# Stepwise substitutions in a minibinder against a RimJ/RimL-family N-acetyltransferase

The target is a protein N-acetyltransferase of the RimJ/RimL family from Lachnospiraceae.

Target sequence: MLIETDRLIIRDIALTDGETFIHMASDGSLNDIGFDKDSSSWMDDWIIEAQNLAREDNPRKSYLAYVIEDKRTGSTIGSVGCSYYEDLQKVGITYFIGADFRNNGYASEATKAYISYFFEHYDENEIIATIREDNVPSWKTIESVGFSFTEKKMYKDLNDANEELYRFYLAQRNQQI

Starting binder sequence: MSELERAKEAMKEIMRNISALLPFGVVVFKLLAQFLKAKGIKKSDMTPEDLEEFEEVFKEEFGEKAERVIKKVKS

Predicted complex (target, then binder):
């Protein structure tokens, strides 16, 4: 993986990125994606799995995750990729930005570049986004990239004890032009 | 409360948020980490008997939905 934007490089995750992800998670700001201070016990295993999935390069198997790197500093600032939602039978965009790097347009820049790559590289006609209603910065980012709002509904997967109100978004291969 | 009971409560919390966590591929790692912490062992030292115990605990708490999680742990 190598995608370049004005400010960013999107690249494969390396084991050396794990220390940065743990540091980002230390203040609780990544709890909603499951990274926390205890993630150090499994971060290397997660990165190895992510590397194996990236080599397989199948957006419908599990997930694909890549690093967002600041081009000028070489700093890891977050991650972008996709995941297969088995219950919906759809591929969805995934991303996170470290709290110190938020509100600089990095999420919009990275997700826009990744979606262009996704439609060019895979035989996929659409990609979704699912975002909690209360995560206003996240769904504003998705709208700014050009996703179309499709519905807002209570959603749960598997044995989730609490349904949460989610916004659903759609991007189609031919609409980005 | 025992260490295993604490792990079960932590697993319940992870499963309460599973819809947000599944897309990032972390659920299996987080659940197993809670079990290993309660046992005081590292994943590398996990025996087949430890894995069976994890499977039994998780199936007892979460029933048939545990099958998807258990499959990932075994892979």

All structures and binding outcomes described here are computed predictions; none has been measured.

## Step 1: A20E

With the starting design as the current lead, A20E, in the binder's first helix, is predicted to lower affinity for the target by a wide margin. Ala20 only grazes the target's Asp32, Arg132 and Tyr166. Glu20 instead lies against the target's Lys61 and Ser62, and its backbone hydrogen-bonds to Ser62, but the whole binder shifts. A negative charge near Lys61 should be welcome, so the new contacts do not explain the large loss. The starting design remains the lead.

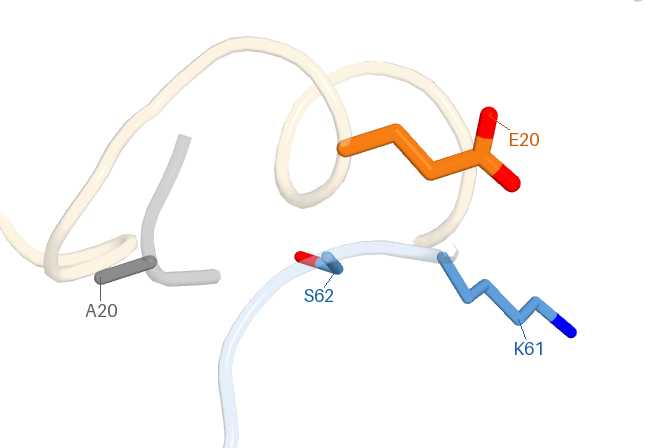
Close-up of A20E near the target's Lys61 and Ser62, with the old side chain gray, the new one orange and the target's residues blue; the old binder is laid onto the new pose. Throughout, dashed lines are the polar contacts of just the one model drawn; only those that persist from model to model count as bonds in the text.

## Step 2: R16Q, L22Q and V26S

The binder with R16Q (first helix), L22Q (following loop) and V26S (second helix) is predicted to underperform the current lead. The pose shifts again. Gln16 hydrogen-bonds to the target's Glu49, Gln22 keeps Leu158 but leaves Asp157, and the Ser26 side chain hydrogen-bonds to the backbone of Ile33. Glutamine's lack of charge beside an acidic residue may be a weakness, but three substitutions made together cannot be separated. The lead is unchanged.

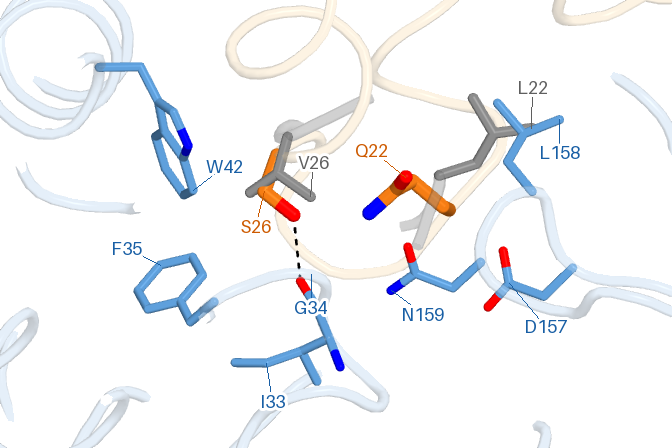
Close-up of V26S and L22Q with the target's Ile33, Gly34, Phe35, Trp42, Asp157, Leu158 and Asn159.

## Step 3: N17L, L22Q and F62L

According to the prediction, N17L (first helix), L22Q (loop) and F62L (third helix) together make the binder better at holding the target. Leu17 gives up a hydrogen bond to the target's Arg132, Gln22 rests on Leu158, and Leu62 reaches Leu158, where Phe62 had no steady contact. The pose also shifts, and the unchanged Arg16 now forms salt bridges with the target's Glu49 and Glu56. That pairing of opposite charges plausibly helps, though no single substitution can be credited. This triple variant becomes the current lead.

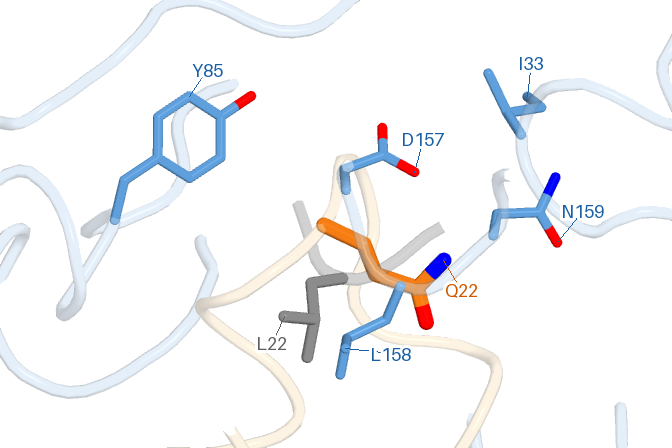
Close-up of L22Q with the target's Ile33, Tyr85, Asp157, Leu158 and Asn159.

## Step 4: L21W, F24H and A33Y

L21W (first helix), F24H (loop) and A33Y (second helix) are, by prediction, a heavy loser for binding the target. Trp21 still touches the target's Glu86 and Leu158, and Tyr33 adds contacts with Trp42 and Asp45. His24, however, keeps only Trp46, Thr94 and Phe96 from the broad set around Phe24, which included Ile33, Phe35, Ala65 and Tyr95. A more polar ring may suit these largely apolar surroundings poorly, but the three effects are not isolated. The lead stays as it was.

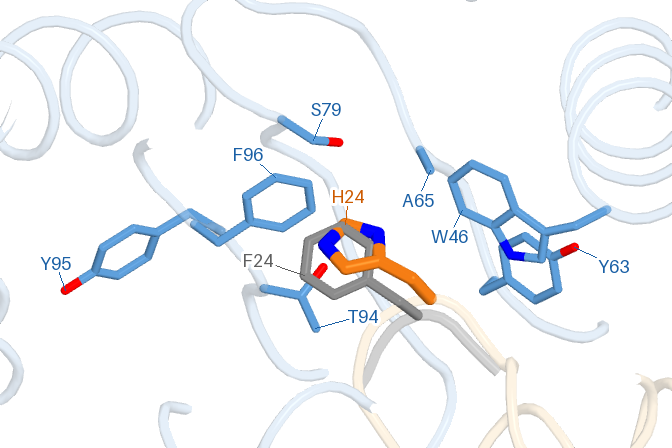
Close-up of F24H with the target's Trp46, Tyr63, Ala65, Ser79, Thr94, Tyr95 and Phe96.

## Step 5: V26S

Applied to the current lead, V26S, in the second helix, is predicted to favor binding. Val26 rests against the target's Gly34, Phe35, Trp42 and Trp46. Ser26 keeps Phe35 and Trp42, and its side chain hydrogen-bonds to the backbone of Ile33 and Gly34. The likely gain is polar pairing with exposed backbone, which valine's side chain cannot offer. The substitution is carried forward, and the lead now holds N17L, L22Q, F62L and V26S.

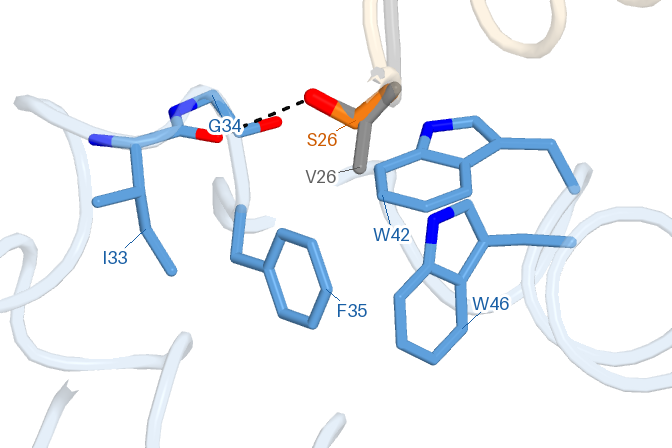
Close-up of V26S with the target's Ile33, Gly34, Phe35, Trp42 and Trp46.

## Step 6: R16Y, F24H and V69L

With the current lead as the baseline, R16Y (first helix), F24H (loop) and V69L (fourth helix) are predicted to lower affinity for the target severely. Tyr16 hydrogen-bonds to the target's Glu49 but forfeits the salt bridges with Glu49 and Glu56. His24 no longer touches Trp46, Ala65 or Ser79, although its backbone still hydrogen-bonds to Trp46. Leu69 gains contact with Glu86. Losing the positive charge at position 16 may contribute, but the shares remain unknown. The lead is retained.

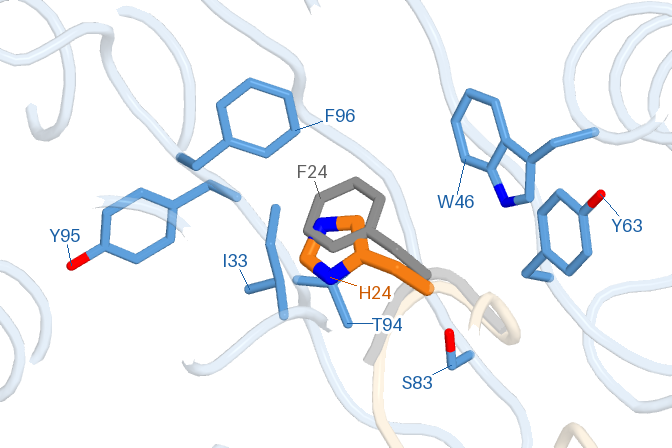
Close-up of F24H with the target's Ile33, Trp46, Tyr63, Ser83, Thr94, Tyr95 and Phe96.

## Step 7: R16Q

The binder with R16Q, in the first helix, is predicted to underperform the current lead. Arg16 bridges the target's Glu49 and Glu56, touches Leu53 and Ser62, and sits close to the like-charged Lys61. Gln16 keeps a hydrogen bond to Glu49 and the backbone hydrogen bond to Ser62, but has no charge with which to bridge the two acids. Their loss probably outweighs any relief from the repulsion near Lys61. The lead does not change.

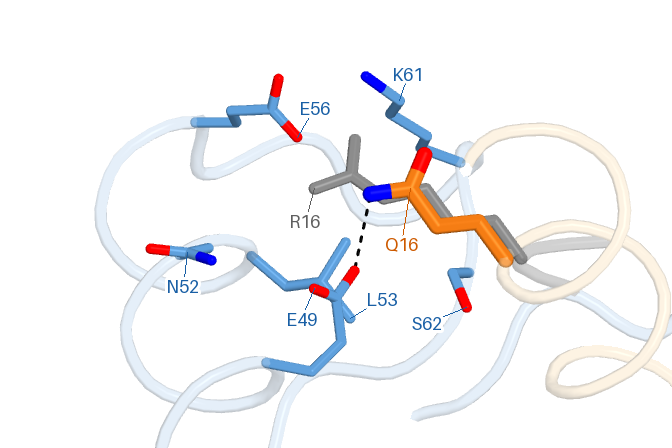
Close-up of R16Q with the target's Glu49, Asn52, Leu53, Glu56, Lys61 and Ser62.

## Step 8: P23S, F24V and R68Y

According to the prediction, P23S and F24V (both in the loop) with R68Y (fourth helix) make the binder far worse at holding the target. In the lead, Pro23 touches the target's Thr94, Phe24 fills its apolar surroundings, and Arg68 forms a salt bridge with Glu86. The model does not place the variant reliably, so its new contacts cannot be read. Valine is smaller than phenylalanine and tyrosine lacks arginine's charge; either could matter. The lead stands.

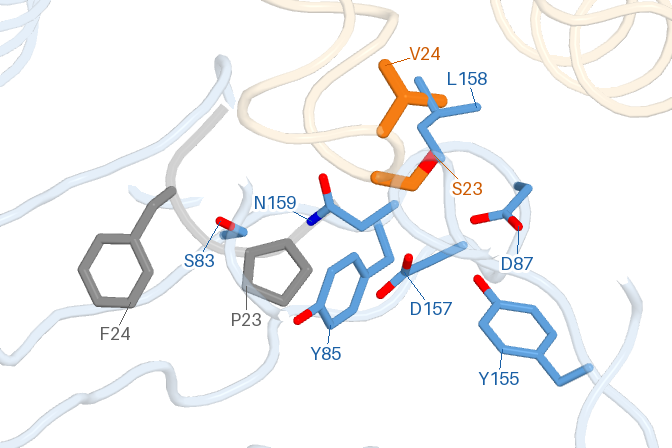
Close-up of F24V and P23S, the variant laid onto the earlier design's pose, with the target's Ser83, Tyr85, Asp87, Tyr155, Asp157, Leu158 and Asn159.

## Step 9: A33M

A33M, in the second helix, is by prediction a marked loser for binding the target. Ala33 touches the target's Ser41; Met33 keeps that contact and adds Trp42. Elsewhere, the binder's Phe29 loses contact with Tyr63, while the backbone of Phe24 gains a hydrogen bond to Ser83. The larger side chain may be awkward to accommodate here, but these modest changes do not account for so large a drop. The lead is kept.

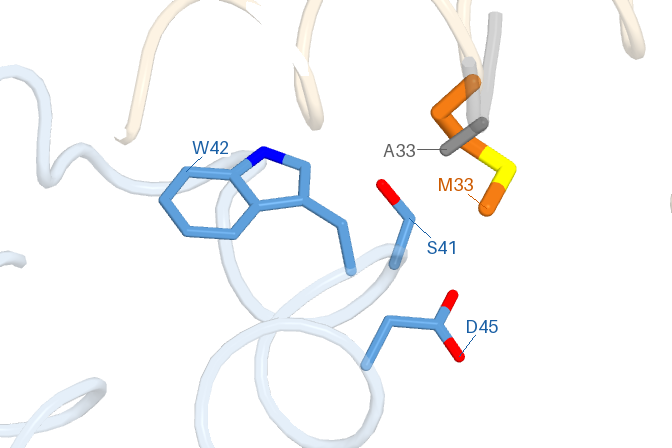
Close-up of A33M with the target's Ser41, Trp42 and Asp45.

## Step 10: K30A

Applied to the current lead, K30A, in the second helix, is predicted to be binding-neutral. Lys30 forms a salt bridge with the target's Asp36 and rests on Trp42. Ala30 retains only the Trp42 contact, and Phe29 again loses Tyr63. The salt bridge therefore seems to contribute little overall, perhaps because a charge pair in a solvent-exposed setting can be weak. With no predicted gain, the substitution is not adopted.

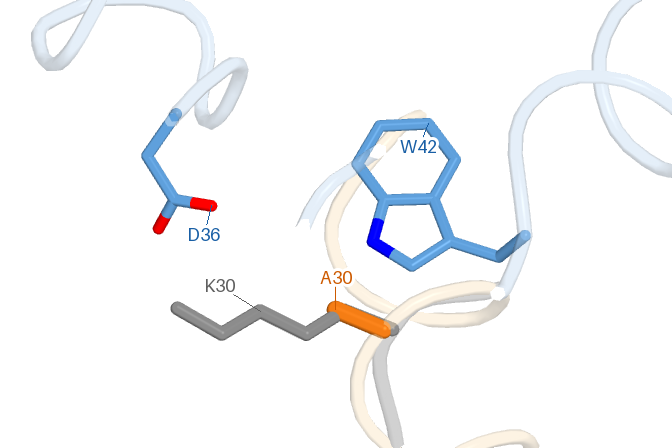
Close-up of K30A with the target's Asp36 and Trp42.

## Step 11: L21T

With the current lead as the baseline, L21T, in the first helix, is predicted to lower affinity for the target. Leu21 lies against the target's Glu86, Asp87 and Leu158, whereas Thr21 keeps only Glu86. Ala20 gains Tyr84, and Ala33 loses Ser41. The smaller, more polar side chain probably gives up useful apolar contact with Leu158. The lead remains in place.

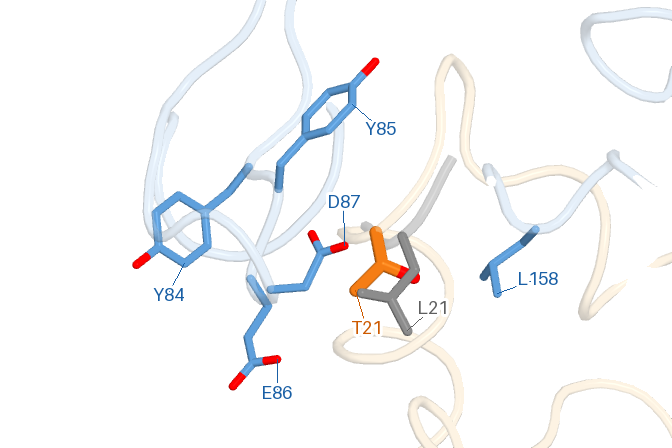
Close-up of L21T with the target's Tyr84, Tyr85, Glu86, Asp87 and Leu158.

## Step 12: L21K

The binder with L21K, at the same first-helix position, is predicted to underperform the current lead by a wide margin. Lys21 forms a salt bridge with the target's Asp87 but leaves Glu86 and Leu158, and the binder's Lys65 loses its hydrogen bond to the backbone of Lys156. The new charge pair apparently does not repay the lost apolar contact. The lead is unaltered.

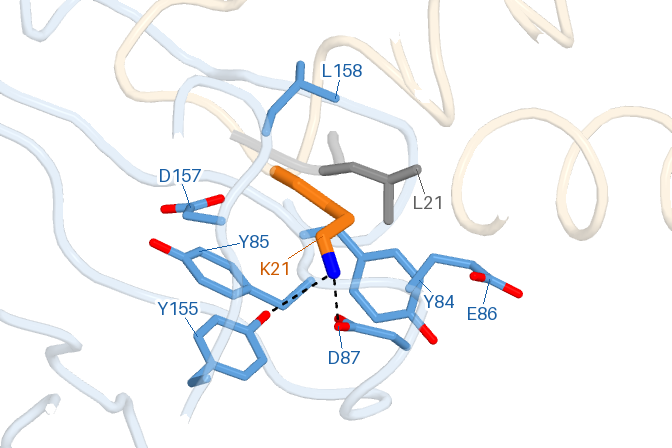
Close-up of L21K with the target's Tyr84, Tyr85, Glu86, Asp87, Tyr155, Asp157 and Leu158.

## Step 13: F24L

According to the prediction, F24L, in the loop, makes the binder worse at holding the target. Leu24 keeps the target's Ile33, Trp46, Thr94 and Phe96 and gains Phe35, but leaves Ala65, Ser79 and Tyr95. Its backbone hydrogen-bonds to both Trp46 and Ser83. An apolar side chain alone thus seems insufficient; phenylalanine's larger aromatic ring likely fills the site better. The lead persists.

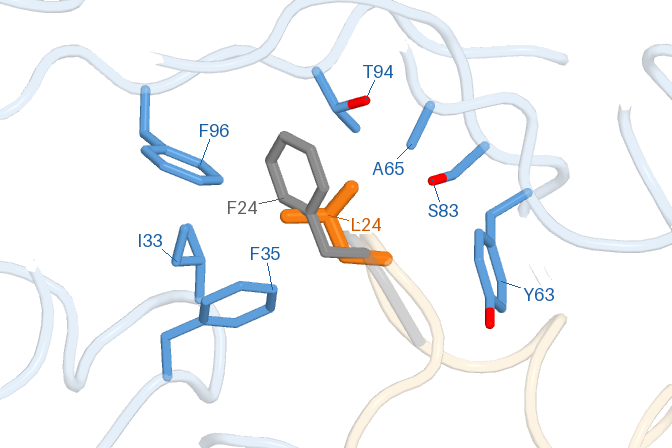
Close-up of F24L with the target's Ile33, Phe35, Tyr63, Ala65, Ser83, Thr94 and Phe96.

## Step 14: Q22L

Q22L, in the loop, is by prediction a pronounced loser for binding the target. It restores the starting residue within the current lead. Gln22 touches the target's Leu158 and hydrogen-bonds to Asn159; Leu22 touches both but cannot form that hydrogen bond. Contacts from Val27 to Leu158, Ala33 to Ser41 and Lys65 to Asp87 also disappear. Losing the polar partner for Asn159 is a plausible cause. The lead keeps Gln22.

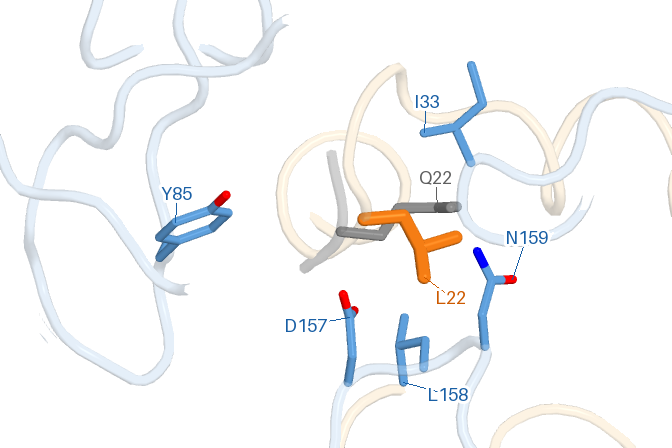
Close-up of Q22L with the target's Ile33, Tyr85, Asp157, Leu158 and Asn159.

## Step 15: I18V

Applied to the current lead, I18V, in the first helix, is predicted to disfavor binding strongly. Ile18 and Val18 both make only slight contact with the target's Leu158, and no other contact change is seen. Valine is slightly smaller, but the contacts do not explain a drop of this size. The lead is not replaced.

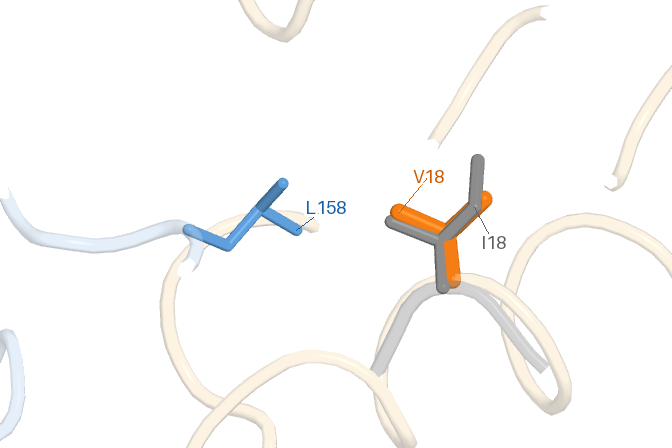
Close-up of I18V with the target's Leu158.

## The overall best design

The best predicted design is the one reached at step 5, carrying N17L, L22Q, F62L and V26S. It is predicted to bind better than the starting design.

Best binder sequence: MSELERAKEAMKEIMRLISALQPFGSVVFKLLAQFLKAKGIKKSDMTPEDLEEFEEVFKEELGEKAERVIKKVKS

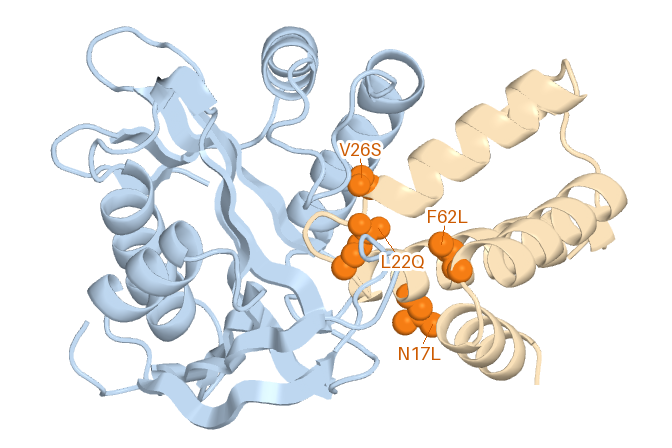
The whole complex, with the target pale blue, the binder pale orange and the side chains that differ from the start shown as orange spheres.

## What this target wants from a binder

The predictions favor a large aromatic side chain at binder position 24, surrounded by the target's Ile33, Trp46, Ala65, Thr94, Tyr95 and Phe96. Leucine alone is worse there; histidine and valine appear only in losing combinations. Position 21 favors apolar leucine beside Leu158, even with Glu86 and Asp87 nearby: threonine and lysine both lose, and tryptophan is untested alone.

Position 16 favors a positive charge facing Glu49 and Glu56, since neutral glutamine loses on its own. Polar side chains suit two other places: serine at 26, which reaches the backbone of Ile33 and Gly34, and glutamine at 22, which reaches Asn159. The serine gain is shown only in the improved lead, as the earlier combination containing it lost.

Alanine is favored over glutamate at 20 and over methionine at 33, and isoleucine over valine at 18, though the contacts explain none of these clearly. Position 30 tolerates alanine. Basic residues at 65, 68 and 72 face the acidic Glu86 and Asp87, a sensible match of charge that no substitution tests in isolation.

The predictions advise against trading apolar contact at 21 for a salt bridge, removing the charge at 16, or shrinking the aromatic residue at 24. They also caution that added contacts, as with methionine at 33, do not guarantee stronger predicted binding.